Student: The target is ribonuclease M5 from Mesoplasma florum. Where is the site for this 63-residue minibinder?

Target sequence: MANEIIIVEGKSDSQKLKKIYGENLITFETNGLGIDDKKLNSIKELSKKNKIIIFTDPDGPGKKIRETIIEFLDVDVFNAFVSKQDIDKNSKKIGLAEASEEAIKKALDNLITYNKKNISISWDEYVKNDFYIKANRIIIANHFNLSEDMSSKSLFKWLNWMNLKVKDIEKIIGE

Starting binder: QEEITEDQLSPDDLQFLGSSLSKEAAKAILRSSSPESRRRFLQFLQILIRRGIITEEFLREIQ

The predicted pose of the binder on its target:
């Protein structure tokens, strides 16, 4: 059975997950915006033999780290995240370490898969339906916990990696 | 309804969107789009012309 490696931002996230799942759980810490080419290449080598699950914070830096890693890898990648509603309301921090055990287990039981070779919408469909315009990109990106400033080119790739069709995206925009 | 301006799309976005654009696709989009979507698409094509990605002749041929 292939091992799973959970990519997290820092030590507190790793400690939280290991408290829930045991010390044998394999995590890889990116240390926030400090992710460099050496760490990216290490994750890429690990991805050749292991399932990669990205579980970063739902904030802006966490989104950018996730996007960077997924775009860099050549294999399918999995994503888990917790919503801000699942974070301790009394906490000043917004992060994985502040989420309940129940929220973390739910997130890991409901992985989002990014199939790097998948095609589900065409360029024509993307443009014809105005998905590429900034107002729509922001709505779509927020729904999938992606960066609001994601380029039109990147968003087109991500929608296909998530196997989304026109009707799926129209529902998200508020139709 | 949002207008299309040059600062909404990066140079790489414009190159990506433009390099994938065929005259057949552009005609299909113009023919099947709502009036608002058609107006935005024409604004987008004008941006591509200003950046030298497509020509004014391209625009004339698809209208």
């Amino acid at each position: 059975m292939a091992n799973e490696i959970i990519i997290v931002e820092g030590k507190s996230d790793s400690q939280k997950l290991k408290k829930i799942y045991g010390e044998n759980l394999i995590t890889f810490e990116t240390n926030g915006l400090g992710i460099d080419d050496k760490k990216l290449n290490s994750i890429k080598e690990l991805s050749k033999k292991n399932k990669i699950i990205i579980f970063t914070d739902p904030d802006g830096p966490g989104k950018k780290i996730r996007e960077t890693i997924i775009e860099f890898l050549d294999v399918d990648v999995f994503n888990a995240f917790v919503s801000k509603q699942d974070i301790d309301k009394n906490s000043k921090k917004i992060g994985l370490a502040e989420a309940s055990e129940e929220a973390i287990k739910k997130a890991l039981d409901n992985l989002i898969t990014y199939n790097k070779k998948n095609i589900s919408i065409s360029w024509d469909e993307y443009v014809k339906n105005d998905f590429y315009i900034k107002a729509n990109r922001i709505i779509i990106a927020n729904h999938f916990n992606l960066s609001e400033d994601m380029s039109s080119k990147s968003l087109f790739k991500w929608l296909n990696w998530m196997n989304l069709k026109v009707k799926d995206i129209e529902k998200i925009i508020g139709e | 309804q949002e207008e299309i301006t040059e600062d909404q799309l990066s140079p790489d976005d414009l190159q990506f969107l433009g390099s994938s654009l065929s005259k057949e696709a552009a005609k299909a989009i113009l023919r099947s789009s709502s009036p608002e979507s058609r107006r935005r698409f024409l604004q987008f094509l004008q941006i591509l012309i200003r950046r030298g990605i497509i020509t004014e002749e391209f625009l004339r041929e698809i209208q």

Tutor: It spans helices and loops within target residues 123–137 and 151–156; every lower residue number here belongs to the binder. All structures and outcomes are predictions, with no binding measurements behind them.

Student: The first round tries I to W at position 29, in helix 2. What happens?

Tutor: The start has no reliable placement on the target, so I29 has no assignable contacts. The mutation is predicted to be deleterious. Placement remains uncertain, leaving the reason unclear.

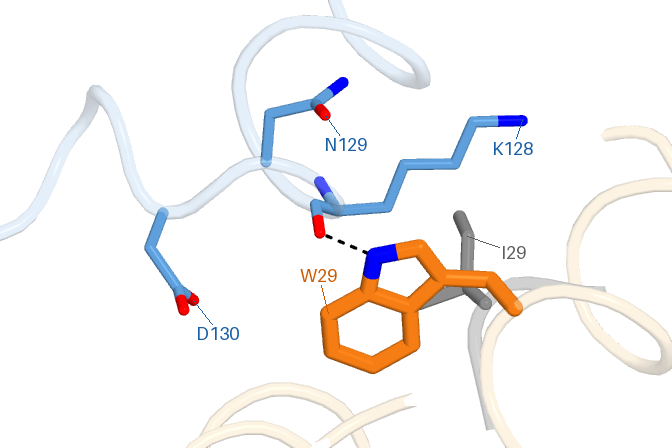
I to W at position 29 near target K128, N129 and D130, with the old binder overlaid on the new pose (old side chain gray, new orange, target residues blue). In every panel, a dashed line is a polar contact in that particular model; the discussion ignores those that don't recur across predictions.

Student: And S to D at position 37, in helix 3?

Tutor: This variant underperforms the start in silico. Neither docks convincingly, so contacts cannot explain why.

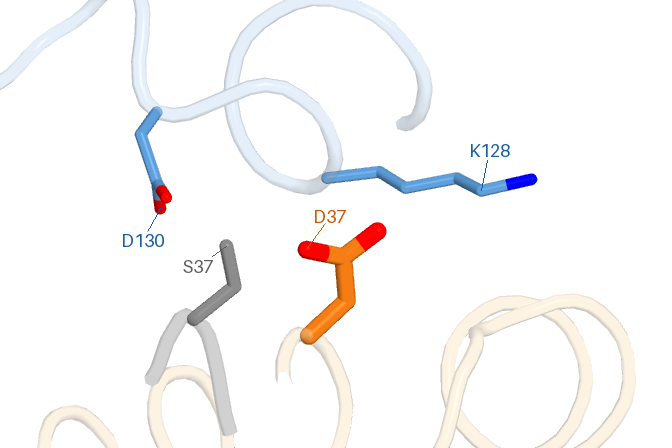
S to D at position 37, with target K128 and D130.

Student: What about L to F at position 17, in helix 1, with S to A at loop position 33?

Tutor: The old residues have no defined partners. The predicted effect is positive, making this the current lead. The binder now settles into place, with F17 against W123, Y126 and S152, and A33 grazing K128. The aromatic ring plausibly provides an anchor, though neither mutation is tested alone.

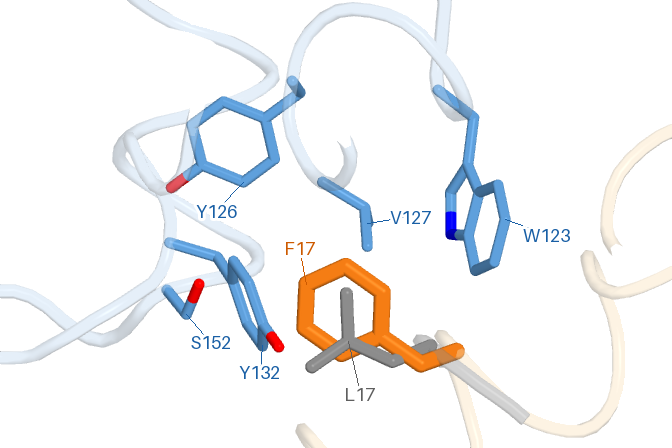
L to F at position 17, with target W123, Y126, V127, Y132 and S152.

Student: Next come Q to I at position 8, A to Y at 25 and F to W at 44.

Tutor: Loop residue Q8 lies against K134 and makes a backbone hydrogen bond to R137. A25 in helix 2 brushes W123 and D124, and F44 in helix 3 meets Y132. The modelled interface deteriorates. Y25 rests on W123 and D124, but I8 has no stable partner and W44 shifts to W123. Losing the old contacts may outweigh the gains.

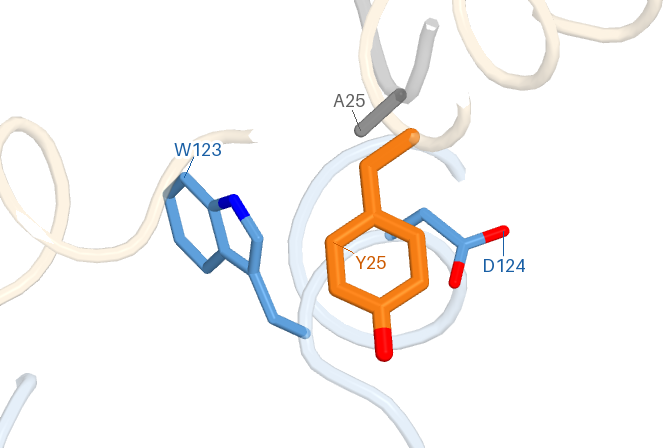
A to Y at position 25, with target W123 and D124.

Student: How does S to Q at position 20 fare?

Tutor: S20, in helix 1, touches W123. The mutation is predicted to be beneficial and joins the current lead. Q20 still meets W123, while F17 gains Y132 and E2 gains A135. The longer side chain may cover the tryptophan better.

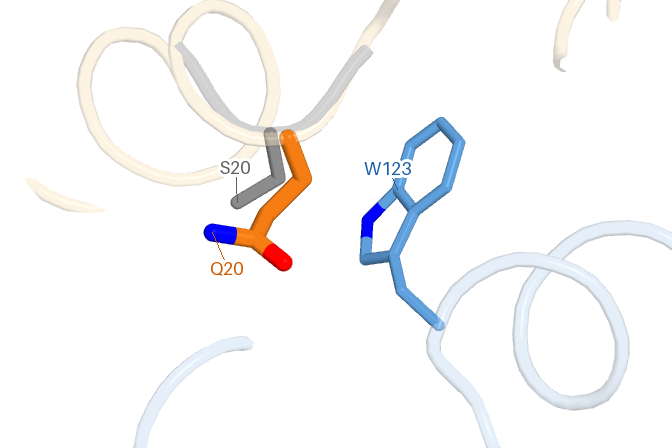
S to Q at position 20, with target W123.

Student: What of E to M at position 2, L to F at 9 and F to W at 16?

Tutor: In the opening loop, E2 contacts I133 and A135, while L9 skims Y132, R137 and S152. F16 in helix 1 rests on K153 and F156. The modelled interface improves greatly, and all three are carried forward. M2 meets D130 and N136, F9 settles against Y132 and S152, and W16 adds W123 and Y126 to that position's partners. Broader aromatic packing probably helps, although the credit cannot be divided from this round.

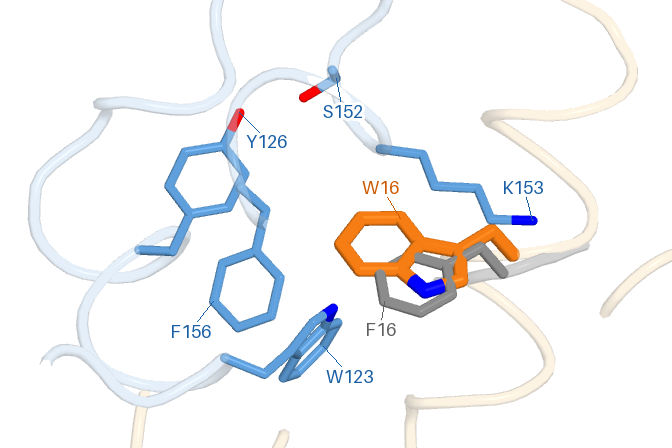
F to W at position 16, with target W123, Y126, K153 and F156.

Student: Then M to H at position 2 with F to I at 41?

Tutor: M2 touches D130 and N136; F41, in helix 3, touches V127. The pair is predicted to be roughly neutral, so the current lead stays. H2 moves to I133 and A135, and I41 retains V127, suggesting some tolerance at both positions.

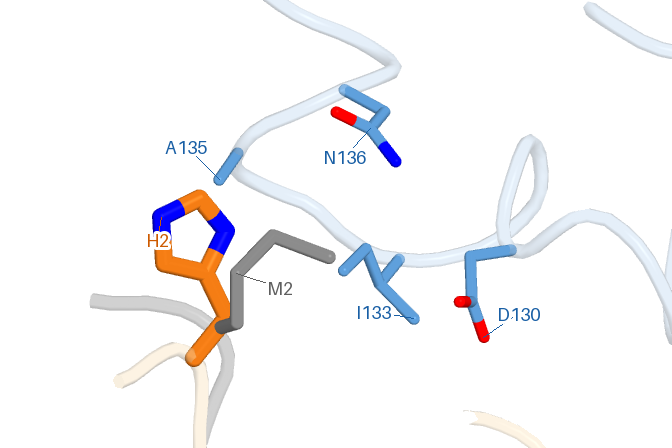
M to H at position 2, with target D130, I133, A135 and N136.

Student: What does W to S at position 16 do?

Tutor: W16 spans W123, Y126, K153 and F156. The variant is predicted to bind worse. Serine keeps only K153, presumably being too small to reach the aromatic residues.

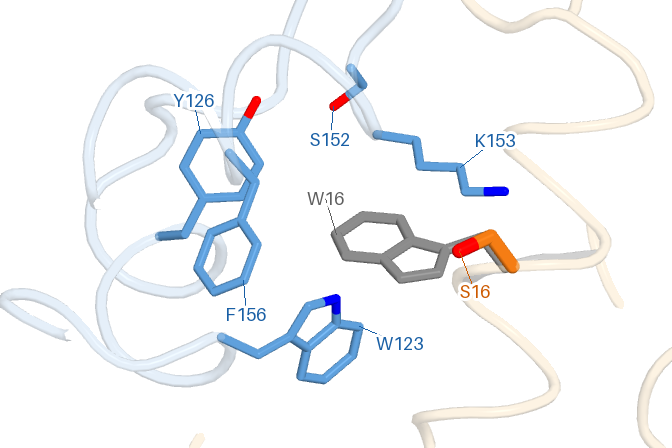
W to S at position 16, with target W123, Y126, K153 and F156.

Student: And W to F at position 16, Q to E at 20 and F to L at 44?

Tutor: W16 covers that same patch, Q20 meets W123, and F44 meets Y132. The predicted effect is negative. E20 and L44 keep those partners, but F16 misses Y126. The smaller ring may contribute, as may the new charge or the leucine.

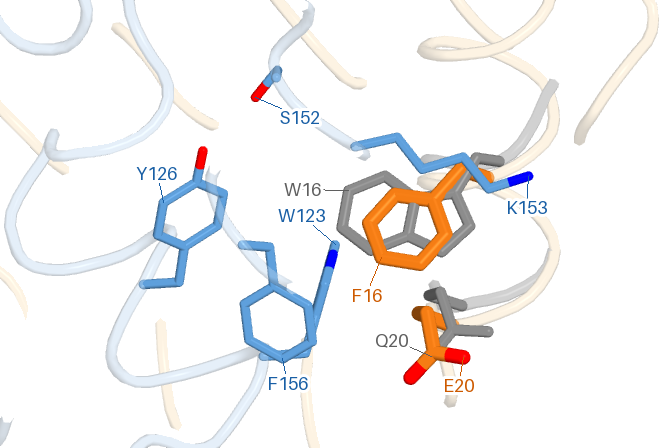
W to F at position 16 and Q to E at 20, with target W123, Y126, K153 and F156.

Student: How about I to V at position 4 with Q to M at 8?

Tutor: Loop residue I4 lies against Y132 and I133, and Q8 hydrogen-bonds to the K134 backbone. This pair slightly underperforms in silico. V4 loses Y132, while M8 touches I133 and K134 and keeps the backbone bond to R137, but lacks the bond to K134. Either loss could explain the small cost.

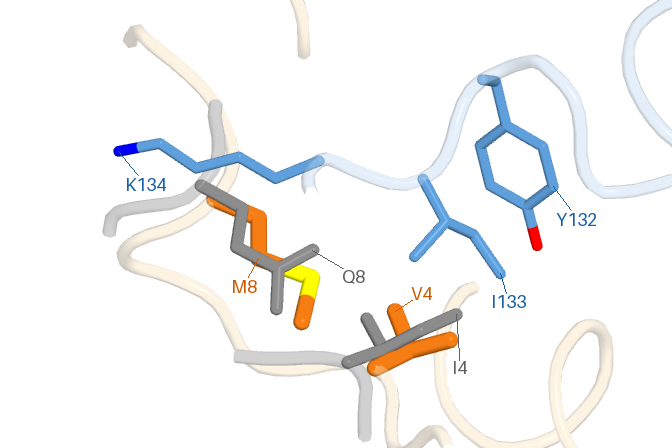
I to V at position 4 and Q to M at 8, with target Y132, I133 and K134.

Student: What follows from I to R at position 29?

Tutor: I29 nestles among W123, D124, V127 and K128. The mutation is predicted to be strongly deleterious. R29 hydrogen-bonds to the V127 backbone and still touches K128, but gives up W123 and D124. A long, charged side chain probably suits this partly nonpolar patch poorly, especially beside a lysine.

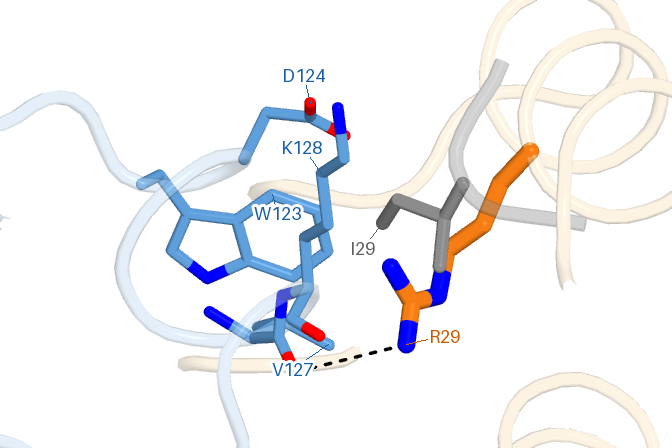
I to R at position 29, with target W123, D124, V127 and K128.

Student: And M to E at position 2 with Q to D at 20?

Tutor: M2 contacts D130 and N136, and Q20 contacts W123. The modelled interface deteriorates. E2 only grazes I133, K134 and A135, while D20 stays on W123. The salt bridge from D12 to K153 also disappears. Burying a carboxylate against tryptophan may be costly, but the mutations are not separated.

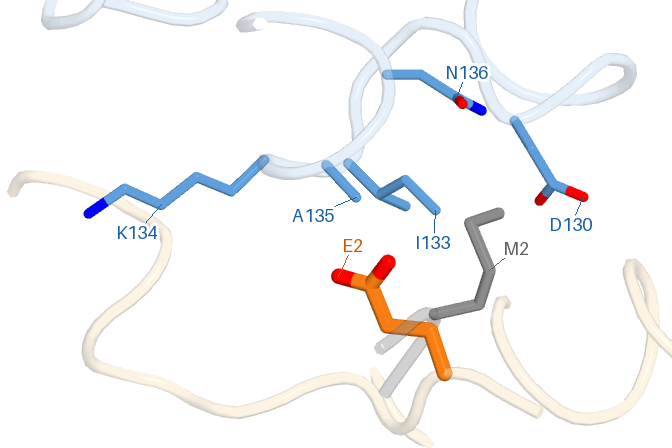
M to E at position 2, with target D130, I133, K134, A135 and N136.

Student: What does S to D at position 37 do in the current lead?

Tutor: Here S37 hydrogen-bonds to D130. The variant is predicted to bind far worse. D37 puts a negative charge beside D130, so repulsion likely replaces that bond.

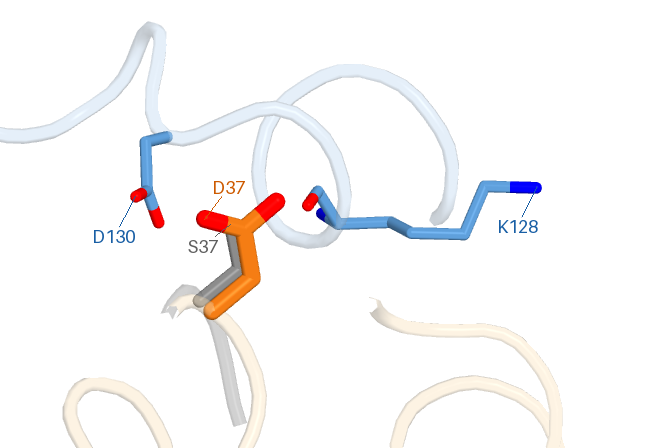
S to D at position 37, with target K128 and D130.

Student: And W to M at position 16?

Tutor: W16 reaches K153 and the aromatic W123, Y126 and F156. The predicted effect is negative. Like serine, methionine retains only K153, suggesting that hydrophobicity cannot substitute for a broad ring.

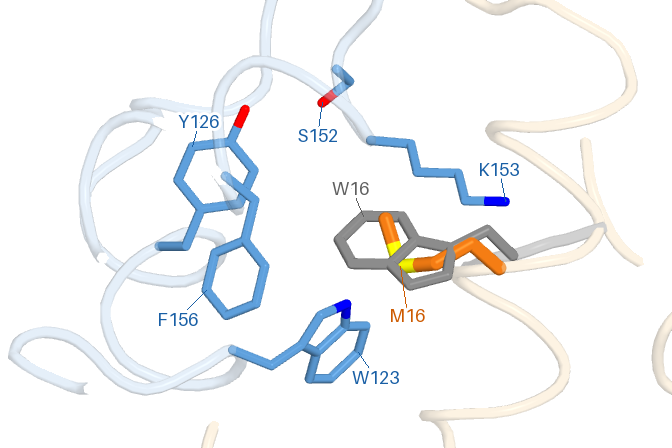
W to M at position 16, with target W123, Y126, K153 and F156.

Student: Another round combines F to Y at position 17, F to I at 41 and F to L at 44.

Tutor: F17 sits among W123, V127, Y132 and S152, with F41 on V127 and F44 on Y132. The combination underperforms in silico. Y17 hydrogen-bonds to S152 but loses V127, while I41 and L44 keep their partners. The hydroxyl may displace the ring, though the smaller helix 3 side chains could also matter.

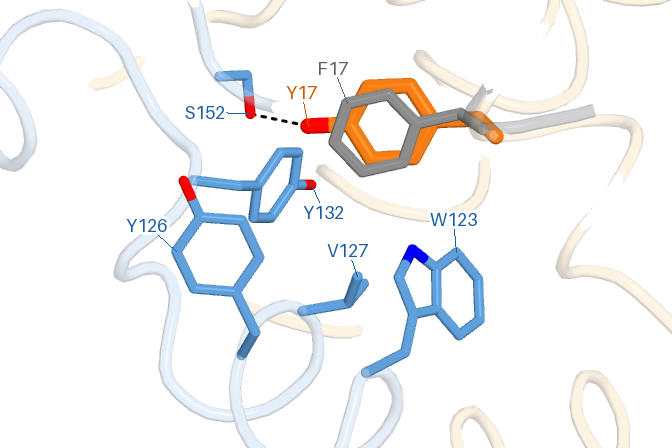
F to Y at position 17, with target W123, V127, Y132 and S152.

Student: What about A to G at position 26?

Tutor: A26, in helix 2, makes no lasting target contact. The mutation is predicted to be slightly beneficial and is kept. G26 makes none either, so contacts do not explain the gain.

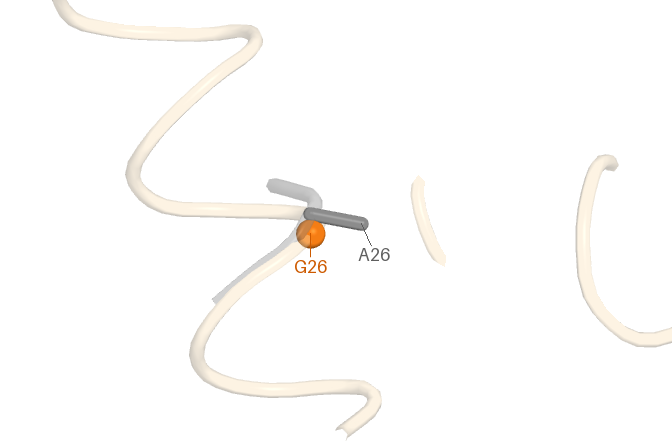
A to G at position 26, with no target residue near enough to draw.

Student: Which design is best overall?

Tutor: The one carrying M2, F9, W16, F17, Q20, G26 and A33, which has a confidently modelled interface and is predicted to bind far better than the start.

Its sequence: QMEITEDQFSPDDLQWFGSQLSKEAGKAILRSASPESRRRFLQFLQILIRRGIITEEFLREIQ

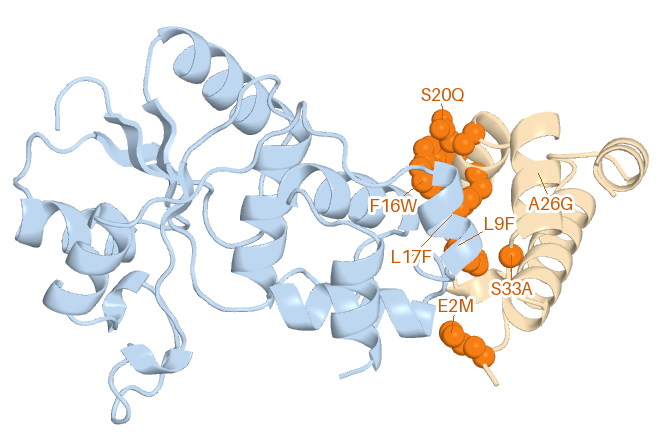
The whole final complex, with the target pale blue, the binder pale orange and side chains differing from the start as orange spheres.

Student: So what does this target want from a binder?

Tutor: The predictions favor an aromatic core in helix 1, with tryptophan at 16 across W123, Y126, K153 and F156, and phenylalanine at 17 against W123, V127 and Y132. Nonpolar I29 and uncharged Q20 add packing on W123, while I4, F9 and F44 gather around Y132. Polar contacts complete the modelled interface: S37 hydrogen-bonds to D130, Q8 and D13 bond to the target backbone, and salt bridges join D12 to K153 and R40 to D130.

Positions 2 and 41 appear more tolerant. The predictions argue against smaller side chains at 16, tryptophan at 29 and, most strongly, arginine at 29 or aspartate at 37.